The target is a DUF3861 domain-containing protein from Ferrovibrio.

Target sequence: MRGHRYRVTVEHLGTPRDGMEKQPELVFEAVNHDEIISIVQRIRASGHYADDEAAAIGIGLKLFSEAMLKRKDDPLFQALRPAFSSFIGGLKARNRGEGSSAAGTAGAA

Starting minibinder sequence: SYPGDPVYGDAEIREIAAAFNRLMIEIARLPDGEDPAAARRAVARRFPGMSDRQVDDLAFEYMVNFDPEVPPPALEVRALLQ

Backbone model:
């Protein structure tokens, strides 16, 4: 199965002090088996976060989870799995709200 | 492959992948489908011959998947089990 392909661009817009140089733009490509932008919109819709906060959470989570899958045998990543799984479960529950309608039960969380 | 883990051939991997794909949809519909412990128990129950490591890897794959109707392909399942 082919994944969704993204180009991620990080633009350095500001610095905390005068005289600091901005870094060059960072660009990379990522593949994810979930569609990330719709996940961000579901996190935004949950009402728990500001819009940019929800976007950062969703993008960060999905990009990092692919790394966790790829490095399944690395002890550093293995140690994080229980907490990461609990966090994802809680996030999905928030996205569903007080109990997403049973009529919509085929939906992703 | 890890010492002591069962080793599966191509036909077995395809069957496991198909069963796992159906299981992901089933778990997502349970009231406690977001609970990692419940998801792990469901995987272990469906595949009683798998090692704990293999069960953990499949359960984690389920947890990080936000769209259970678009499941991992057999090649990715093979990588998880090896």
């Amino acid at each position: 199965m082919r994944g969704h392909r993204y180009r991620v661009t990080v633009e350095h817009l500001g610095t905390p002090r005068d005289g600091m140089e901005k870094q060059p733009e960072l660009v990379f490509e990522a593949v994810n088996h979930d569609e990330i932008i719709s996940i961000v919109q579901r996190i935004r819709a949950s009402g728990h976060y500001a819009d940019d906060e929800a976007a950062a959470i969703g993008i960060g989570l999905k990009l990092f989870s692919e790394a966790m899958l790829k490095r399944k045998d690395d002890p550093l990543f293995q140690a994080l799995r229980p907490a990461f799984s609990s966090f994802i479960g809680g996030l999905k529950a928030r996205n569903r709200g007080e109990g997403s309608s049973a009529a919509g039960t085929a939906g992703a969380a | 492959s890890y010492p002591g883990d069962p080793v599966y051939g191509d036909a077995e991997i395809r069957e496991i992948a198909a069963a796992f794909n159906r299981l992901m949809i089933e778990i997502a519909r349970l009231p406690d489908g977001e609970d990692p412990a419940a998801a792990r128990r469901a995987v272990a129950r469906r595949f009683p011959g798998m090692s704990d490591r293999q069960v953990d890897d499949l359960a984690f794959e389920y947890m990080v998947n936000f769209d259970p109707e678009v499941p991992p392909p057999a090649l990715e399942v093979r990588a998880l089990l090896q």

All structures and binding outcomes below are predictions from modeled complexes, not measurements.

## Design 1: Glu61→Phe

Grafting Glu61→Phe onto the starting binder improved its predicted grip. On helix 3, glutamate had only grazed target His33 and Leu69, whereas phenylalanine packed against both, probably suiting these ring and aliphatic surfaces better than a charge did. This design became the parent.

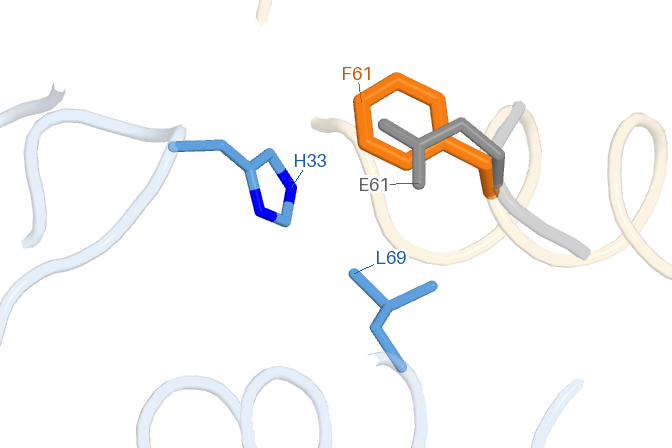
Glu61→Phe beside target His33 and Leu69, with the old side chain gray, the new one orange and target residues blue. Throughout, dashed lines are the polar contacts of just the one model drawn; the description keeps to bonds found in a majority of the models.

## Design 2: Glu34→Asp, Phe66→Trp, Glu76→Asp

The computed affinity conferred by Glu34→Asp, Phe66→Trp and Glu76→Asp roughly equaled the parent's. In the binder's loops, Asp34 preserved a salt bridge to target Arg96, and Trp66 occupied phenylalanine's site against target Ile39, Leu61, Ile88 and Leu91. Position 76, on helix 4, still made no lasting contact. The parent was kept.

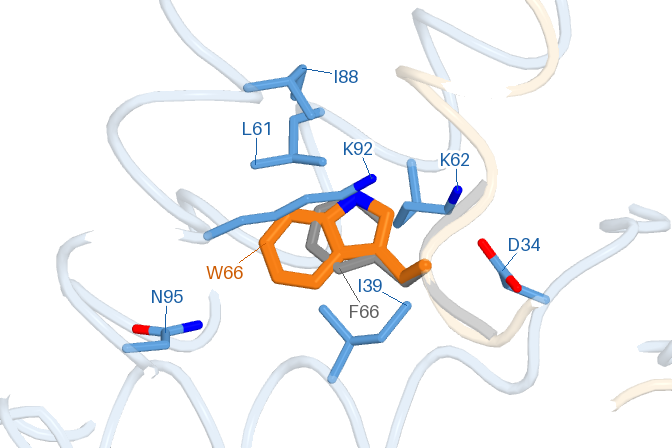
Phe66→Trp among target Ile39, Leu61, Lys62 and Ile88.

## Design 3: Asp57→Gln, Phe61→His, Asp67→Leu

With Asp57→Gln, Phe61→His and Asp67→Leu on the binder, predicted affinity fell far below the parent's. On helix 3, Gln57 exchanged salt bridges to target Lys72 and Arg81 for packing and a hydrogen bond, while His61 lost contact with target His33. Loop residue Leu67 reached target Ile39 but surrendered a backbone hydrogen bond to target Asp34. No mutation could be blamed individually.

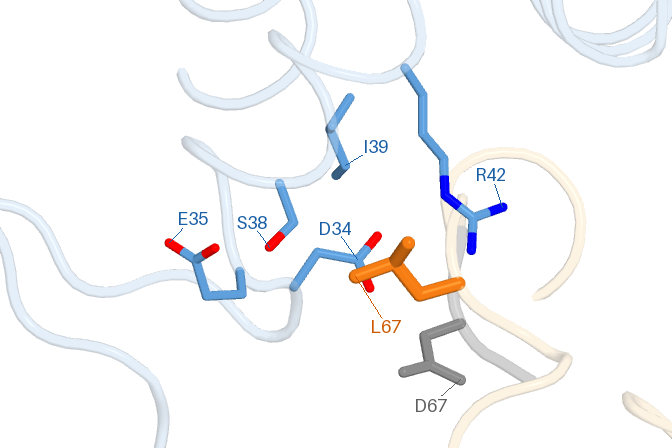
Asp67→Leu near target Asp34, Ile39 and Arg42.

## Design 4: Phe60→Ala, Phe61→Arg, Leu80→Val

Given Phe60→Ala, Phe61→Arg and Leu80→Val, affinity was expected to decrease sharply. Alanine could not reproduce the packing of Phe60, on helix 3, against target Met68, Leu69, Arg81 and Phe84. Arg61 traded packing for a salt bridge to target Glu66, and position 80 on helix 4 stayed peripheral. Losing two neighboring rings plausibly outweighed the new charge pair.

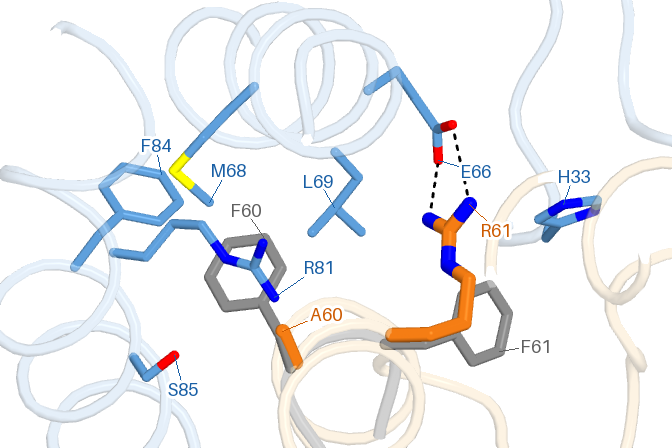
Phe60→Ala and Phe61→Arg with target His33, Glu66, Leu69 and Phe84.

## Design 5: Asp57→Gly, Asn65→Gln, Leu80→Pro

The Asp57→Gly, Asn65→Gln and Leu80→Pro variant was predicted to bind far less avidly than the parent. Gly57 forfeited both salt bridges, loop residue Gln65 lost packing with target His33, and the binder shifted. Glycine and proline both tend to destabilize helices, which may have contributed.

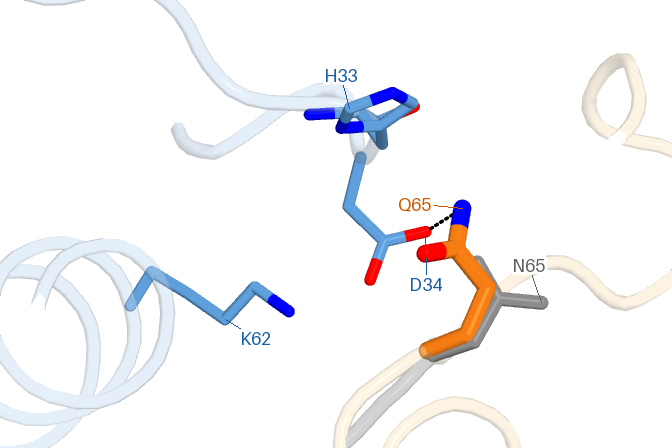
Asn65→Gln near target His33, Asp34 and Lys62.

## Design 6: Glu34→Ser, Met63→Tyr, Phe66→Val

Introducing Glu34→Ser, Met63→Tyr and Phe66→Val greatly loosened the parent's modeled grip. The binder could no longer be placed reliably, so its new contacts were unknown. In the parent, Glu34 had paired with target Arg96, Met63 on helix 3 had rested against target Ser85, and Phe66 had occupied a hydrophobic site that valine may be too small to fill.

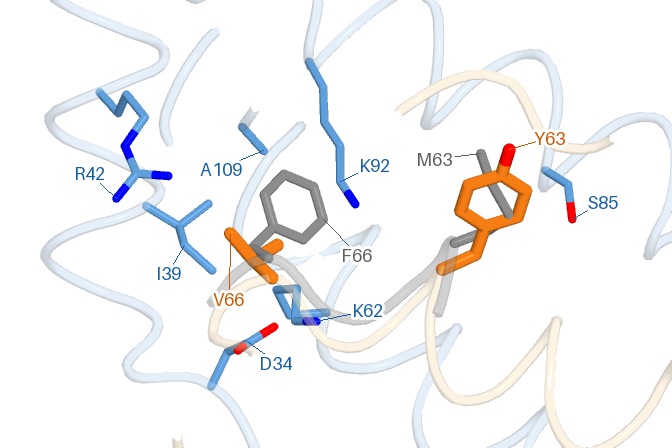
Phe66→Val and Met63→Tyr with target Ile39, Lys62, Ser85 and Lys92.

## Design 7: Pro36→Leu, Phe60→Tyr, Leu80→Lys

The affinity predicted for Pro36→Leu, Phe60→Tyr and Leu80→Lys trailed the parent's by a wide margin. Pro36, on helix 2, had lain against target Ser85, and tyrosine added a hydroxyl to a ring that had faced largely nonpolar neighbors. Without a trustworthy model of the complex, the cause remained unresolved.

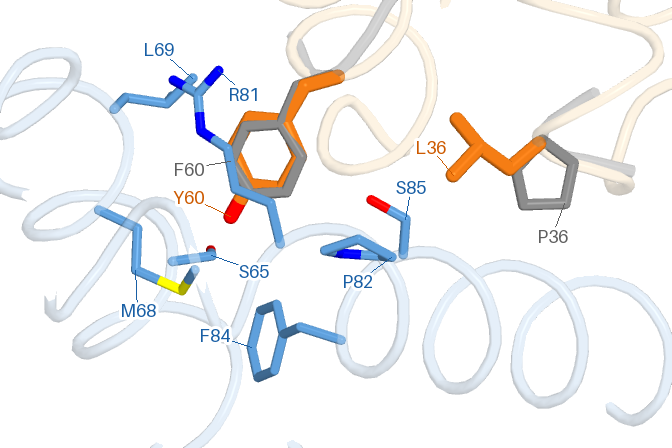
Phe60→Tyr and Pro36→Leu with target Met68, Leu69, Phe84 and Ser85.

## Design 8: Phe66→Pro

With Phe66→Pro alone, computed affinity dropped steeply relative to the parent. Proline left the site lined by target Ile39, Leu61, Ile88 and Leu91, touching target Ala106 and Gly107 instead. The binder moved, and its Glu34 and Met63 also lost contacts, suggesting that the ring had anchored the wider interface.

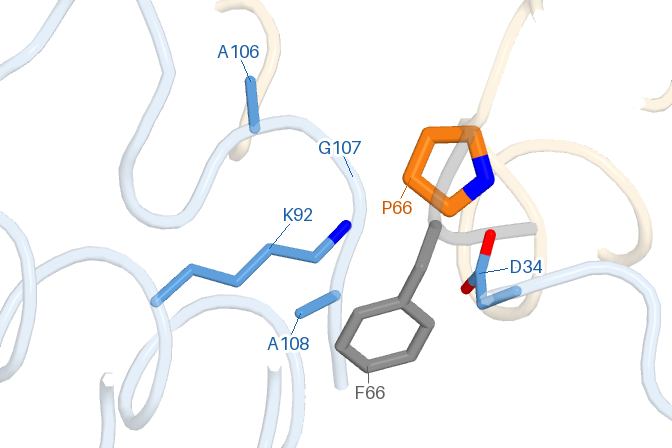
Phe66→Pro near target Asp34, Ala106 and Gly107, with the old binder laid onto the new pose.

## Design 9: Met63→Arg

After Met63→Arg, affinity was expected to fall substantially. Arginine kept the packing with target Ser85 and the backbone hydrogen bond to target Lys92, and even reached target Ile88. However, it placed a positive charge beside that lysine, and repulsion probably outweighed the added contact.

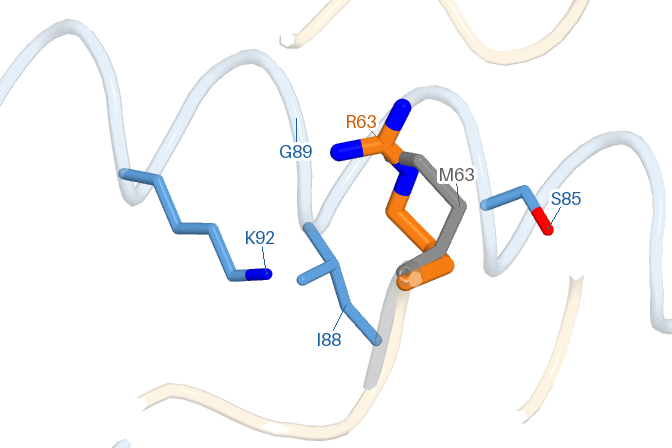
Met63→Arg beside target Ser85, Ile88 and Lys92.

## Design 10: Glu34→Asn, Asp57→Asn, Glu76→Asp

The Glu34→Asn, Asp57→Asn and Glu76→Asp variant was predicted to bind more avidly than the parent. Asn34 retained only its contact with target Gly89. Asn57 replaced its salt bridges with packing against target Lys72 and a hydrogen bond to target Arg81, while Asp76 hydrogen-bonded to target His33. Binder Arg53 also paired with target Asp73, despite approaching the positive Lys72.

Exposed salt bridges often contribute little, which may explain why several were dispensable. No single mutation could be credited, and all three passed into the new parent.

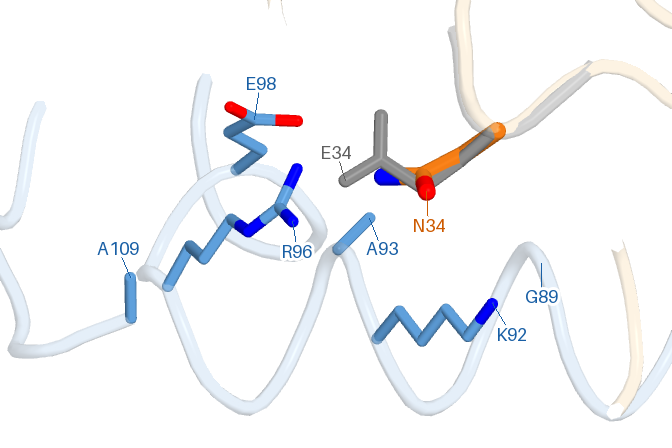
Glu34→Asn near target Gly89, Lys92 and Arg96.

## Design 11: Arg53→Leu, Val64→Arg, Leu80→Arg

Grafting Arg53→Leu, Val64→Arg and Leu80→Arg onto the parent severely weakened its predicted hold. On helix 3, Leu53 lost the salt bridge to target Asp73. Arg64 gained one to target Glu66, but sat near the like-charged Lys62 and gave up valine's packing with target Phe84 and Ile88. Arg80 reached target Leu69. The added contacts apparently did not repay the losses.

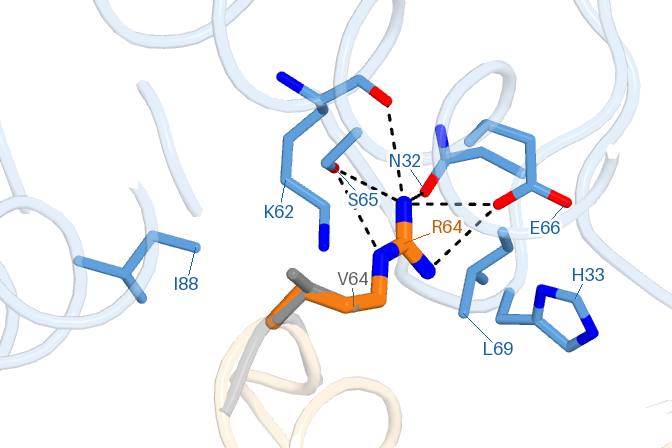
Val64→Arg among target Lys62, Ser65, Glu66 and Ile88.

## Design 12: Ala28→Gln

The modeled affinity conferred by Ala28→Gln was about equal to that of the parent, which was retained. Both residues at this helix 1 position only brushed target Arg96, so there was probably little to gain or lose.

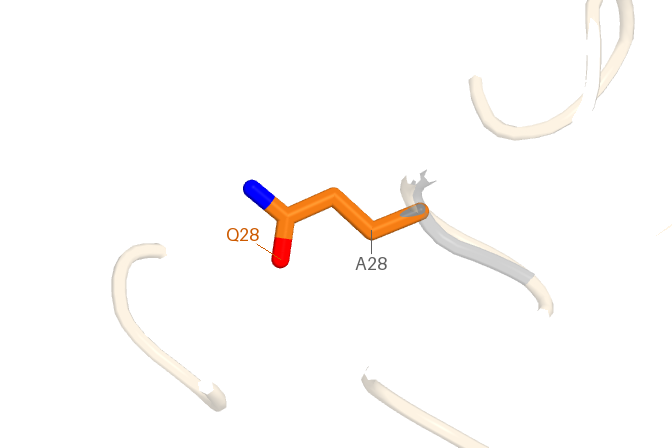
Ala28→Gln, with no target residue close enough to be drawn.

## Design 13: Asp76→Asn

With Asp76→Asn on the binder, predicted affinity approximately matched the parent's. Asparagine left target His33 for target Met1 and the backbone of Arg2, while binder Val64 and Asn65 regained contacts with that histidine. These exchanges seemed to cancel, and the parent stood.

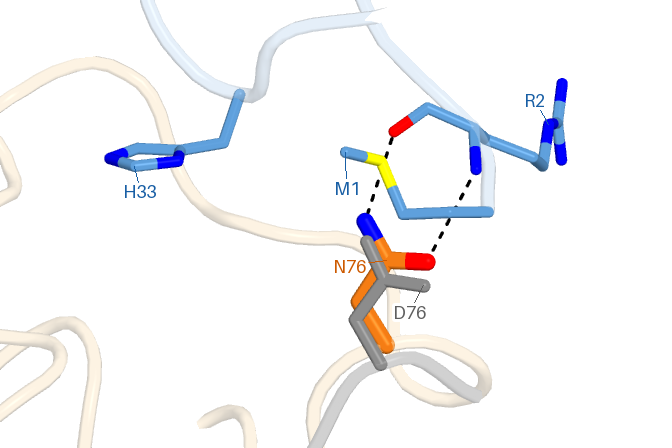
Asp76→Asn with target Met1, Arg2 and His33.

## Design 14: Phe60→Lys

In the case of Phe60→Lys, affinity was expected to plummet, and no dependable binding arrangement emerged. Lysine was presumably a poor substitute for a ring nestled against target Met68, Leu69 and Phe84, because burying a charge is costly and target Arg81 is also positive.

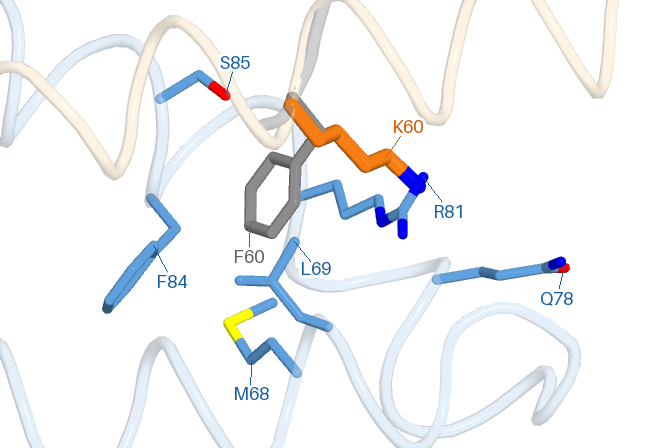
Phe60→Lys laid onto the parent's pose, near target Met68, Leu69, Arg81 and Phe84.

## Design 15: Pro72→Leu

The Pro72→Leu variant was computed to bind more avidly than the parent, and replaced it. Both proline and leucine at this loop position merely skimmed target His33, so the contacts did not explain the gain.

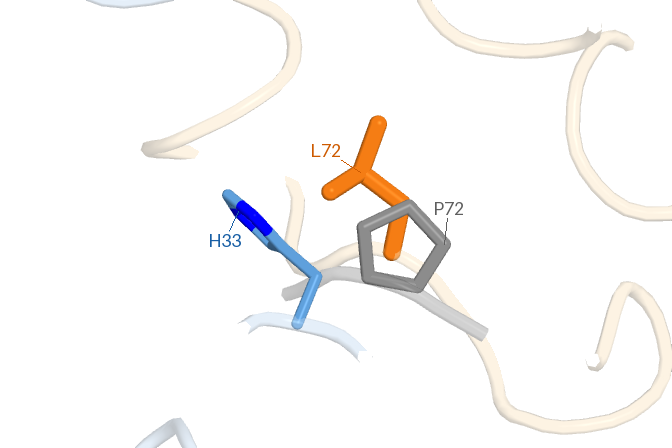
Pro72→Leu near target His33.

## Design 16: Asn57→Trp

Adding Asn57→Trp to the parent loosened its predicted grip. Tryptophan lay against target Leu69, Lys72 and Arg81 but lost the hydrogen bond to that arginine. A compact polar residue may suit this charged patch better than a bulky ring.

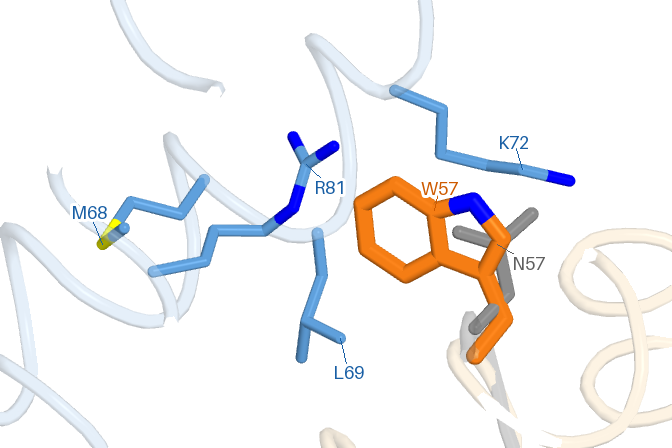
Asn57→Trp beside target Leu69, Lys72 and Arg81.

## Design 17: Asp56→Glu

The affinity computed for Asp56→Glu was essentially the parent's. Lengthening this helix 3 side chain preserved its charge and left it at the fringe of target Arg81. The mutation was not kept.

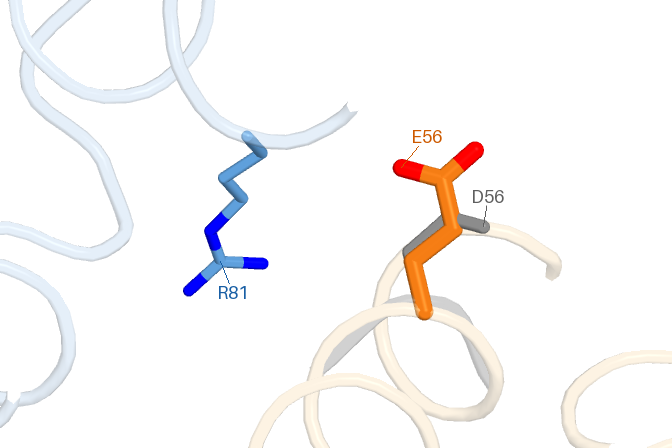
Asp56→Glu near target Arg81.

## Design 18: Asn65→Asp

With Asn65→Asp, predicted affinity stayed about level with the parent's. Aspartate kept the backbone hydrogen bond to target Lys92 and packed against target His33. It also brought a like charge near target Asp34, which lost its hydrogen bond to the backbone of binder Asp67. Gains and losses may have balanced, and the parent remained.

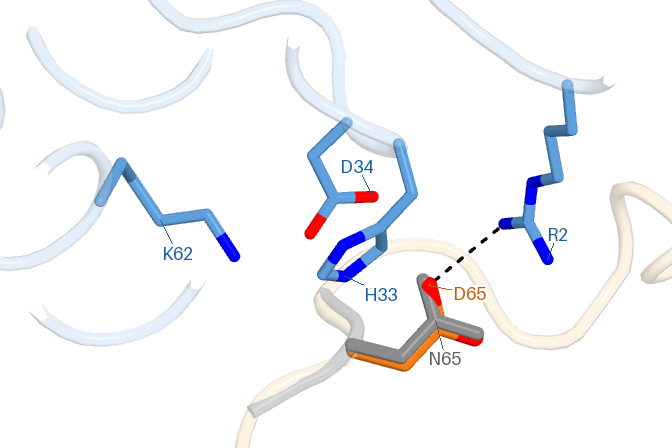
Asn65→Asp near target His33, Asp34 and Lys62.

## What the predictions favor

Design 15 was the best overall, with far stronger predicted binding than the start. It carried Glu34→Asn, Asp57→Asn, Glu61→Phe, Pro72→Leu and Glu76→Asp.

Final sequence: SYPGDPVYGDAEIREIAAAFNRLMIEIARLPDGNDPAAARRAVARRFPGMSDRQVDNLAFFYMVNFDPEVPLPALDVRALLQ

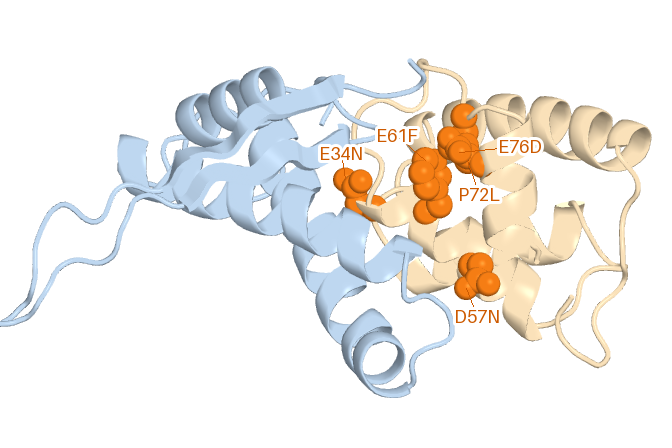
The final complex, with the target pale blue, the binder pale orange and side chains that differ from the start as orange spheres.

The predictions favor a hydrophobic center on binder helix 3 and the following loop. Phe60 meets target Met68, Leu69 and Phe84; Phe61 covers target His33 and Leu69; and Val64 fits against target Leu69, Phe84 and Ile88. Position 66 appears to need a large aromatic side chain against target Ile39, Leu61 and Ile88, with tryptophan tolerated in place of phenylalanine. Backbone hydrogen bonds from binder residues 63 to 67 reach target Asp34, Lys62 and Lys92.

Around this center, the models favor an uncharged Met63, leucine at position 72, and the combination of Asn34, Asn57 and Asp76 on the binder. They disfavor removing the rings at positions 60 and 66, placing tryptophan at 57, and introducing positive charge at 60, 63 and possibly 61 and 64.